# Mutating a minibinder against a sigma-70 factor

The target is an RNA polymerase sigma-70 factor from Balneolaceae: MHDSAKPTREDLLRWAQKTRLGDHTAFKKLFKHFHAPLCEFVFKYVKNKQSAEDIVQRLFLDIYEKGNNWNPRNNVKTYIYTSARNQALNYLRDNKKHISASAIDKTMHSILQHSHIEEEQHARDLRQAIQKAYGEMPEQRRLIFLLSRESDLTYKEISSVLDISIKTVETQMGRALKALRKELHYFFSLVKN

The starting design is a 63-residue minibinder: PMTFTLQGVQIALNYADAADRGDEAAMERYRRQARELKRRIQGLPPETREVIEQILRIIPGLD

Backbone model:
Amino acid sequence: MHDSAKPTREDLLRWAQKTRLGDHTAFKKLFKHFHAPLCEFVFKYVKNKQSAEDIVQRLFLDIYEKGNNWNPRNNVKTYIYTSARNQALNYLRDNKKHISASAIDKTMHSILQHSHIEEEQHARDLRQAIQKAYGEMPEQRRLIFLLSRESDLTYKEISSVLDISIKTVETQMGRALKALRKELHYFFSLVKN
Amino acid sequence: PMTFTLQGVQIALNYADAADRGDEAAMERYRRQARELKRRIQGLPPETREVIEQILRIIPGLD
């Protein structure tokens, strides 16, 4: 693993399990790792570069669409190569009705592009909402909230550290959560449109 | 399908609503959902993952 850019068997299993759970980055890592060698493998059957590309892209589109229903068990590499061989053989036997190469390519690019861009946009907007909520909080309120949620101090420990009453800690936490909830509701209303 | 970012916000808001009404069973369900989401986002770019984790910190007891 550390000696090269090659993923270990455990890396592939981890990427596969994350892909089943909808992890776009893990899917992209699987696709990038297998794409070239699978195209060469399939080419040996179909003897056509574009057909090999189409088959490999269709295979990964199927994986993406199955999501949690995709189950490579304990051997991702064997599963993927067996699936690629089967699809190559099916192509050779039945070269009739199938989705055009252009349509498959557009769908795959759309899936990769759409997920990435939208996710980053929403994350940027959420970061701004959180920053606004924190910026509007009095410094002590923000500190109390961060000690509780990021440093895992109990209210009693916060009370002791900051030399304030437990009642004050409770009140400030309630106000901090209310401010964050307000900004999150606003954020959600803007993004869902 | 919703982005992971929107899922995180929805879970956090649902937890807050459950906490307001004292619904301990719902609070625990949303806590479990938040833990699952934390596992699913480990492959995202760090800056995206971090903001989602930050909002999930509304929910106590995730670690």

The site is mostly helical. Binder helices 1 and 3 cover a hydrophobic patch formed by target L126, I130, L184, F187 and F188. Around it, the binder's N-terminal end hydrogen-bonds to target E119 and H122, binder D17 and D20 form salt bridges with target R181, and the end of helix 3 meets target R149 and E150.

All structures here are computer models, and every binding outcome is a prediction drawn from them. Each design is made from the best so far, called the parent, and compared with it.

## Design 1: T3N, T5K, R40M, I59Q

Predicted binding deteriorates sharply after these mutations. In the parent, T3 hydrogen-bonds to target H122 and T5 to target E119, while R40 rests on target L21 and I59 grazes target R149. The variant cannot be placed reliably, and no single mutation can be blamed.

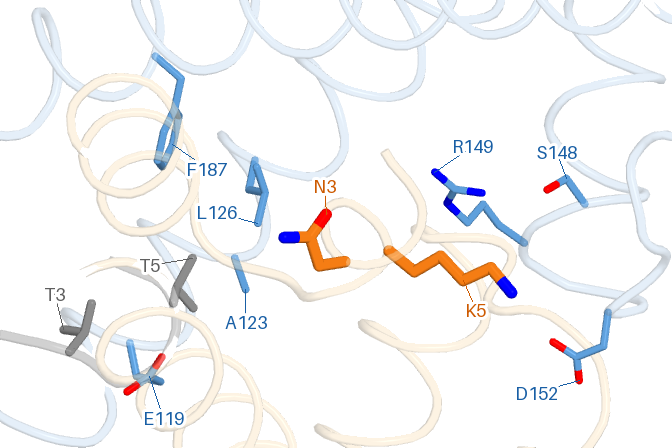
T5K and T3N laid onto the parent's pose, with target residues including E119, L126 and F187; old side chains are gray, new ones orange and target residues blue. The close-ups each come from a single predicted structure, whose polar contacts are dashed; the text follows the consensus of the predictions, so the two can differ.

## Design 2: V51F

With V51F, modeled binding suffers badly. The helix 3 valine sits against target A123, L126 and R127, whereas the variant has no dependable pose. Phenylalanine is also hydrophobic, so its bulk is the likelier problem.

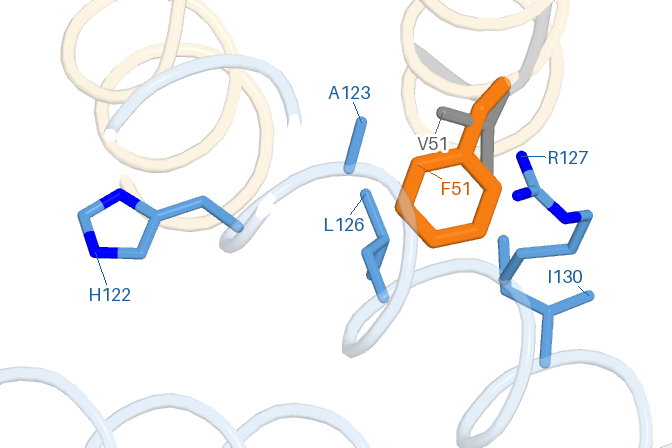
V51F overlaid on the parent's pose, with target H122, A123, L126, R127 and I130.

## Design 3: T5M

When T5M enters the parent, predicted binding is greatly weakened. Early in helix 1, T5 hydrogen-bonds to target E119 through both backbone and side chain, and touches target H122 and L126. No convincing complex emerges with methionine, whose longer side chain may not fit where the binder's backbone approaches so closely.

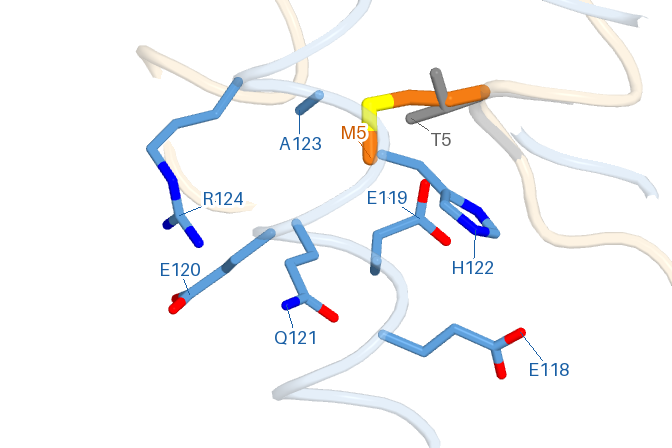
T5M overlaid on the parent's pose, with target E118 through R124.

## Design 4: F4L, V9Q, E47S, I55F

This variant is computed to be a far weaker binder than the parent, and its placement is uncertain. In the parent, F4 contacts target D23 and E119, E47 brushes target R127, and V9 and I55 both meet target L126 and L184. A polar amide or a bulky ring could disturb that hydrophobic packing, but this design does not separate the effects.

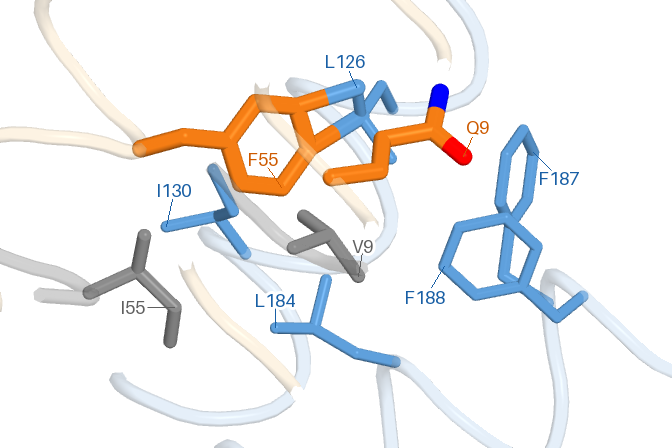
V9Q and I55F with target L126, I130, L184, F187 and F188.

## Design 5: A16L

A16L is predicted to benefit binding. The helix 1 alanine offers only a backbone hydrogen bond to target R181. Leucine keeps that bond and adds packing against target L177 and R181, although binder I58 loses contact with L177. The larger side chain probably fills spare room beside the arginine's aliphatic stem. A16L is carried forward in the new parent.

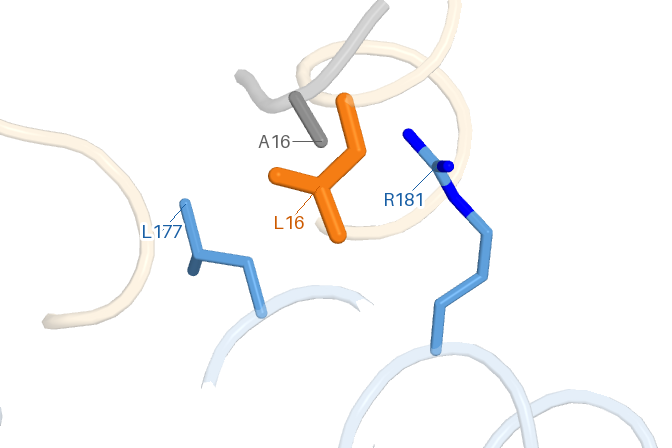
A16L with target L177 and R181.

## Design 6: Q10R

Predicted binding remains comparable after Q10R. Both side chains lie against target F188 from helix 1, suggesting that either one's methylene groups will serve. Binder M2 also gains contact with F188, without evident benefit. The parent stays.

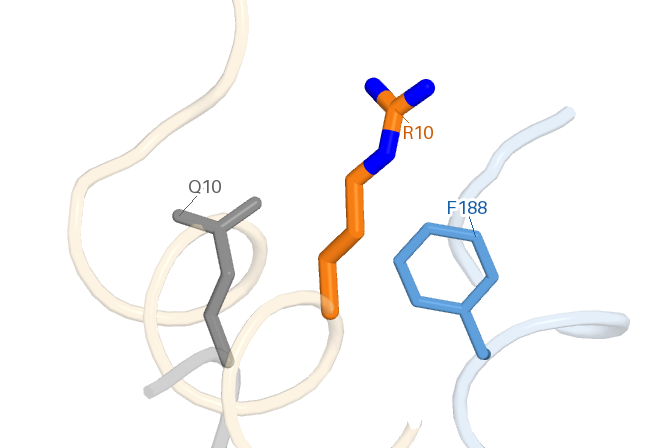
Q10R with target F188.

## Design 7: K38R

With K38R, modeled binding is essentially unaffected. Neither residue makes a lasting target contact from this helix 2 position, and the charge is conserved. Elsewhere, binder R57 stops packing against target E150 at no apparent cost. The mutation is not kept.

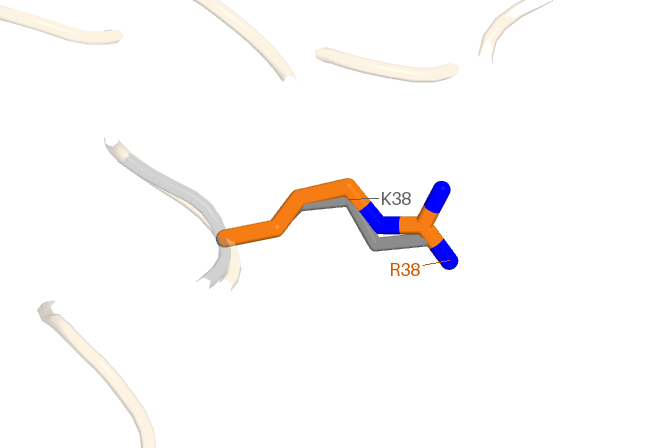
K38R, with the parent overlaid on the new pose and no target residue near enough to draw.

## Design 8: V51L

When V51L is introduced, predicted binding is weakened. Leucine retains valine's contacts and reaches target I130, and binder M2 picks up target F188, but binder T48 loses target A123. The longer side chain may nudge helix 3 out of position, so added contacts need not mean a better fit.

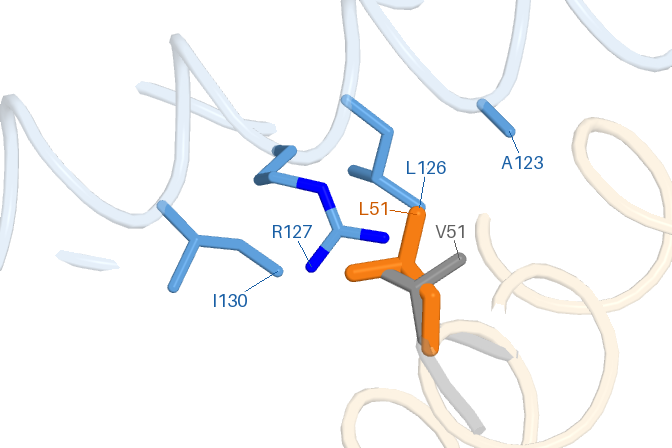
V51L with target A123, L126, R127 and I130, the parent overlaid on the new pose.

## Design 9: R57W

The R57W variant is expected to be a weaker binder than the parent. At the end of helix 3, arginine touches target E150 and makes a backbone hydrogen bond to target R149. Tryptophan contacts target L146 and E150 but loses that bond, and binder Q54 leaves target I130. A flexible, positive side chain may suit the neighboring glutamate better.

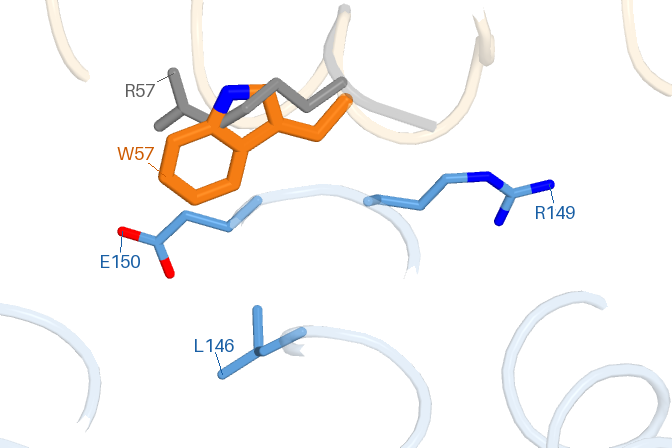
R57W with target L146, R149 and E150, the parent overlaid on the new pose.

## Design 10: P46F

P46F is predicted to be neutral for binding. The pose shifts, but neither residue engages the target consistently from the start of helix 3, so the ring apparently finds nothing useful to cover. The parent is retained.

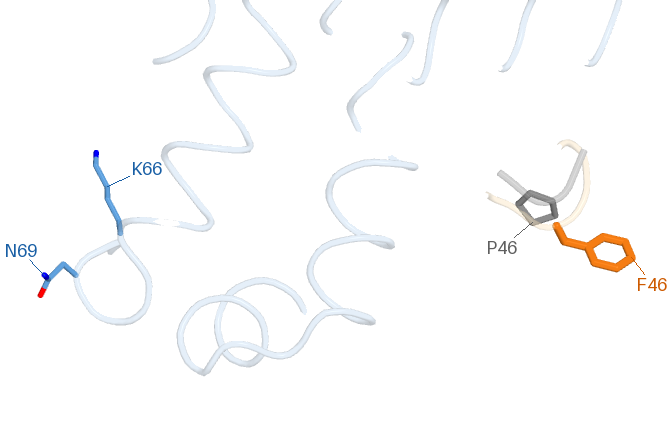
P46F with target K66 and N69.

## Design 11: V51M

Computed binding deteriorates after V51M. Like leucine, methionine adds target I130 to valine's contacts, and this time binder Q54 loses its own contact with I130. Together, phenylalanine, leucine and methionine suggest that this spot is sized for valine.

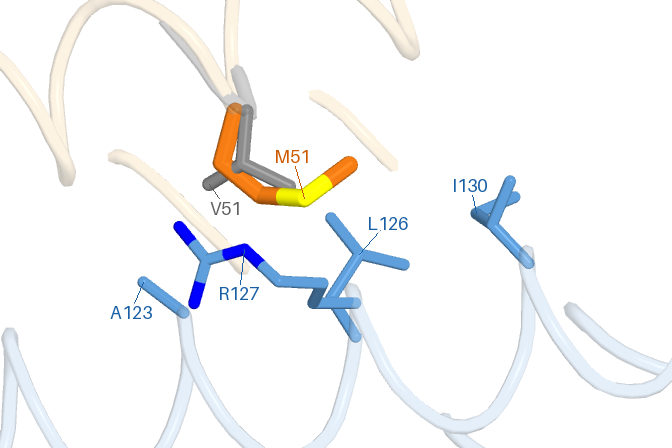
V51M with target A123, L126, R127 and I130, the parent overlaid on the new pose.

## Design 12: F4Y, L16V, I55Y, I59V

With these mutations, predicted binding suffers severely, and no trustworthy pose results. In the parent, F4 meets target E119, L16 reaches target L177 and R181, I55 covers target L126, I130 and L184, and I59 skims target R149. Shortening residue 16 or pushing tyrosine into the hydrophobic patch could be costly, though neither is tested alone.

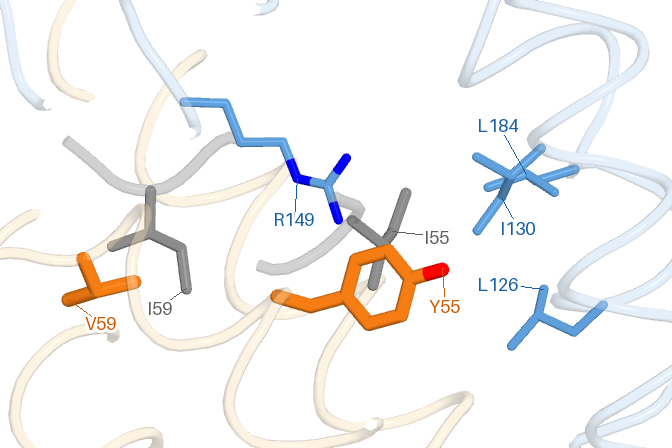
I55Y and I59V with target L126, I130, R149 and L184.

## Design 13: V9L, Q10L, R39Y, V51Q

When this set enters the parent, modeled binding is drastically weakened, leaving no reliable new contacts to inspect. The parent's V9 and V51 both touch target L126, Q10 lies on target F188, and R39 has no stable target partner. Enlarging both valines may crowd the interface, in keeping with earlier results at 51, but the cause is not isolated.

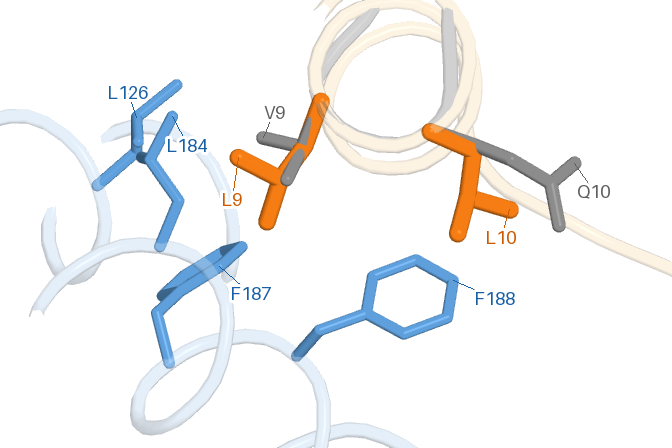
V9L and Q10L overlaid on the parent's pose, with target L126, L184, F187 and F188.

## Design 14: T5A, L6A, P45S, I55L

This variant is predicted to be a stronger binder than the parent. Binder A5 keeps the backbone hydrogen bond to target E119 and contact with H122, giving up threonine's side-chain bond and contact with L126. Binder L6 lies against target H122, F187, F188 and V191, whereas A6 only grazes the last three. Binder S45 loses proline's faint touch on target E120, and L55 holds target L126 and L184 but releases I130. Elsewhere, binder M2 gains target F188 and Q54 loses target I130.

These changes, mostly losses, do not explain the improvement. Smaller residues might let helix 1 settle more comfortably, but no mutation can be credited individually. All four are carried forward.

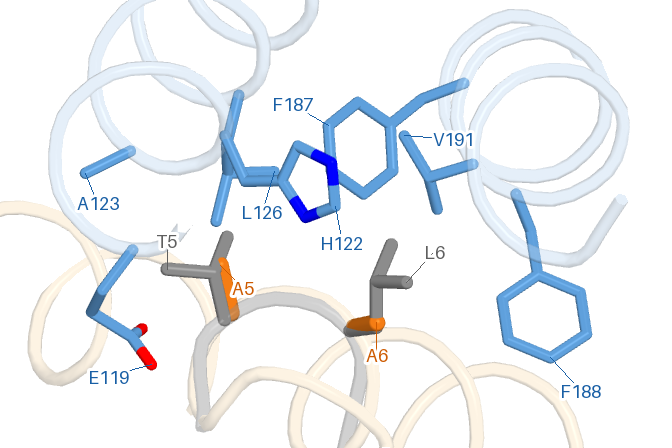
T5A and L6A with target residues including E119, H122, F187 and F188, the previous parent overlaid on the new pose.

## Design 15: F4Y, R40K, L44F, E47A

Applied to the new parent, these mutations are predicted to be detrimental to binding. Binder Y4 keeps target E119 but loses D23, K40 loses target L21, and F44 only brushes target H116 and E119, where leucine packed against E119. Binder A47 preserves a backbone hydrogen bond to target R127. Looser packing around the rim may account for the decline.

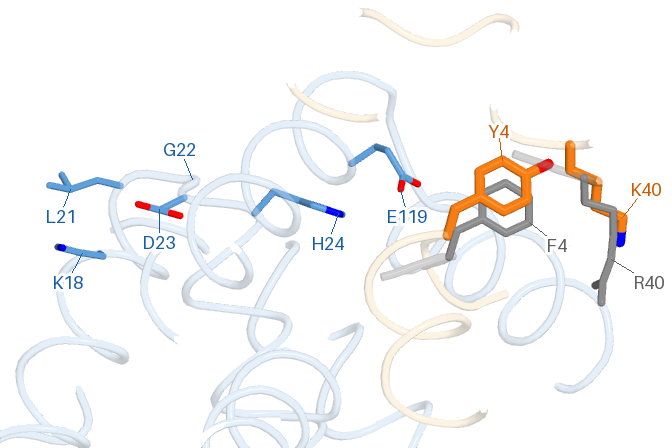
F4Y and R40K with target residues including L21, D23 and E119.

## Design 16: F4L

Expected binding remains comparable after F4L. Leucine loses target D23 but preserves the packing and backbone hydrogen bond with target E119, while binder L13 replaces M2 against target F188. The ring seems dispensable, hinting that design 4 suffers from its other mutations. The parent keeps F4.

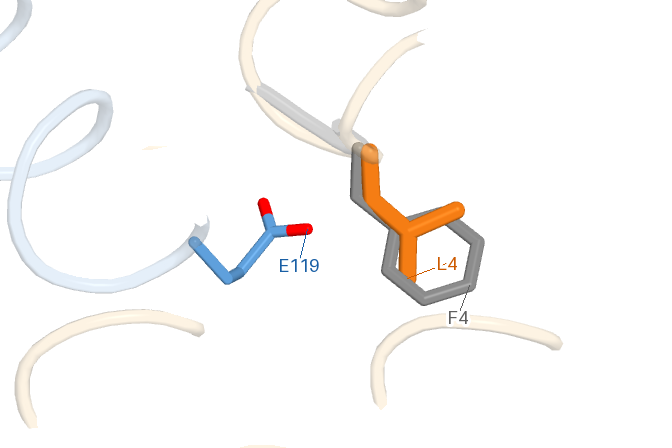
F4L with target E119, the parent overlaid on the new pose.

## Design 17: P60E

With P60E, predicted binding is essentially unaffected. In the binder's final loop, glutamate retains proline's contact with target R149 and adds a salt bridge to it. The cost of shedding water or loosening the loop may cancel that attraction. The mutation is not adopted.

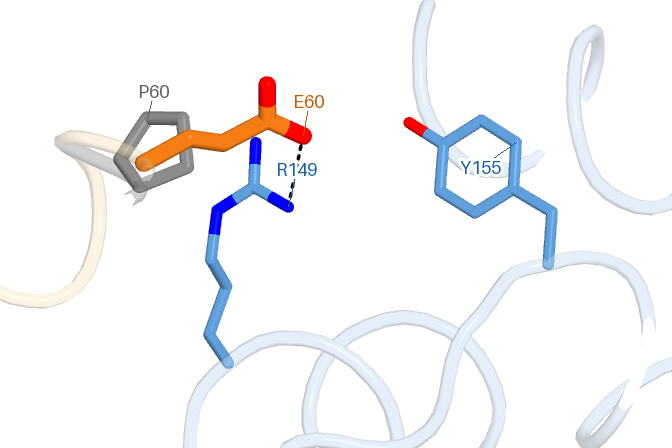
P60E with target R149 and Y155, the parent overlaid on the new pose.

## Design 18: T3R, F4V, A5Q, R57D

When these mutations are introduced, computed binding is greatly weakened, and the pose shifts. Binder R3 keeps target H122 but loses E118 and E119, and V4 no longer holds target D23 or E119. Binder Q5 reaches target L126 and F187 and bonds to the backbone of E119, replacing the bond made by alanine's backbone. Binder D57 trades arginine's salt bridge with target E150 for a close approach of like charges.

Elsewhere, binder A6 and Q54 gain packing while L44 and T48 lose theirs. Repulsion and a disturbed N-terminal fit are both plausible causes.

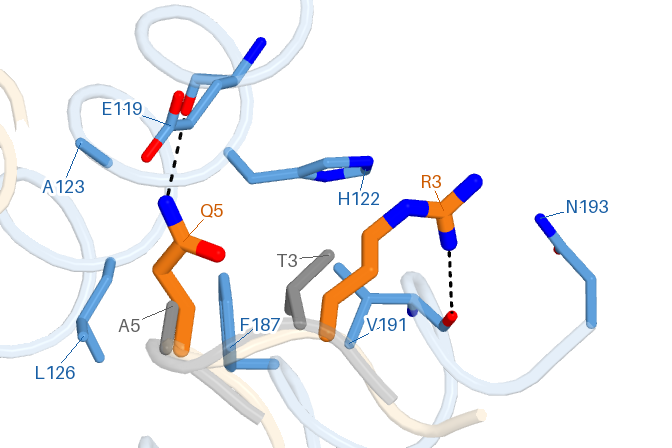
A5Q and T3R with target residues including E119, H122, L126 and F187, the parent overlaid on the new pose.

## The final design

Design 14 is the best overall. It carries T5A, L6A, A16L, P45S and I55L, has a confidently modeled interface, and is predicted to bind far better than the start.

Its sequence is: PMTFAAQGVQIALNYLDAADRGDEAAMERYRRQARELKRRIQGLSPETREVIEQLLRIIPGLD

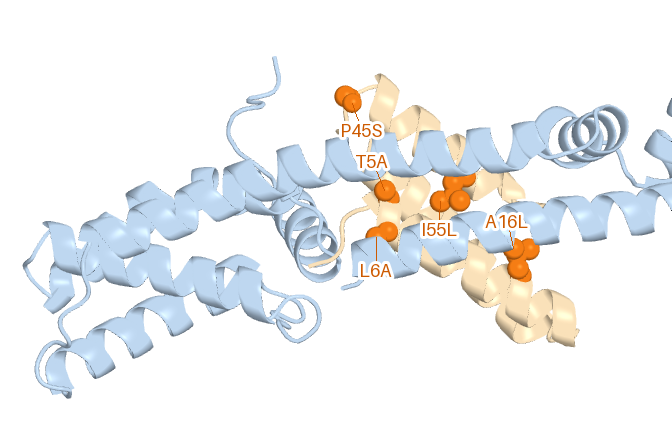
The final complex, with the target pale blue, the binder pale orange and side chains that differ from the start as orange spheres.

## What this target wants

The predictions favor closely fitted aliphatic side chains at binder positions 9, 13, 51, 55 and 58, covering the surface around target L126, L180, L184 and F188. Valine is the best residue tried at 51, while position 16 benefits from leucine's reach toward target L177 and R181. Alanines at 5 and 6, serine at 45 and leucine at 55 are supported only as a group.

At the rim, the favored design keeps backbone hydrogen bonds from binder residues 4 and 5 to target E119, T3 bonded to target H122, and R40 and L44 against target L21 and E119. Its charges complement the target's, with binder D17 and D20 facing target R181 and binder R57 facing target E150. The single mutations tried at binder positions 4, 10, 38, 46 and 60 make little difference.

The predictions argue against long side chains at binder position 5, larger ones at 51 and tryptophan at 57. Aromatic rings at 55, replacements for V9 and a negative charge at 57 also look unfavorable, though that evidence comes only from combined mutations.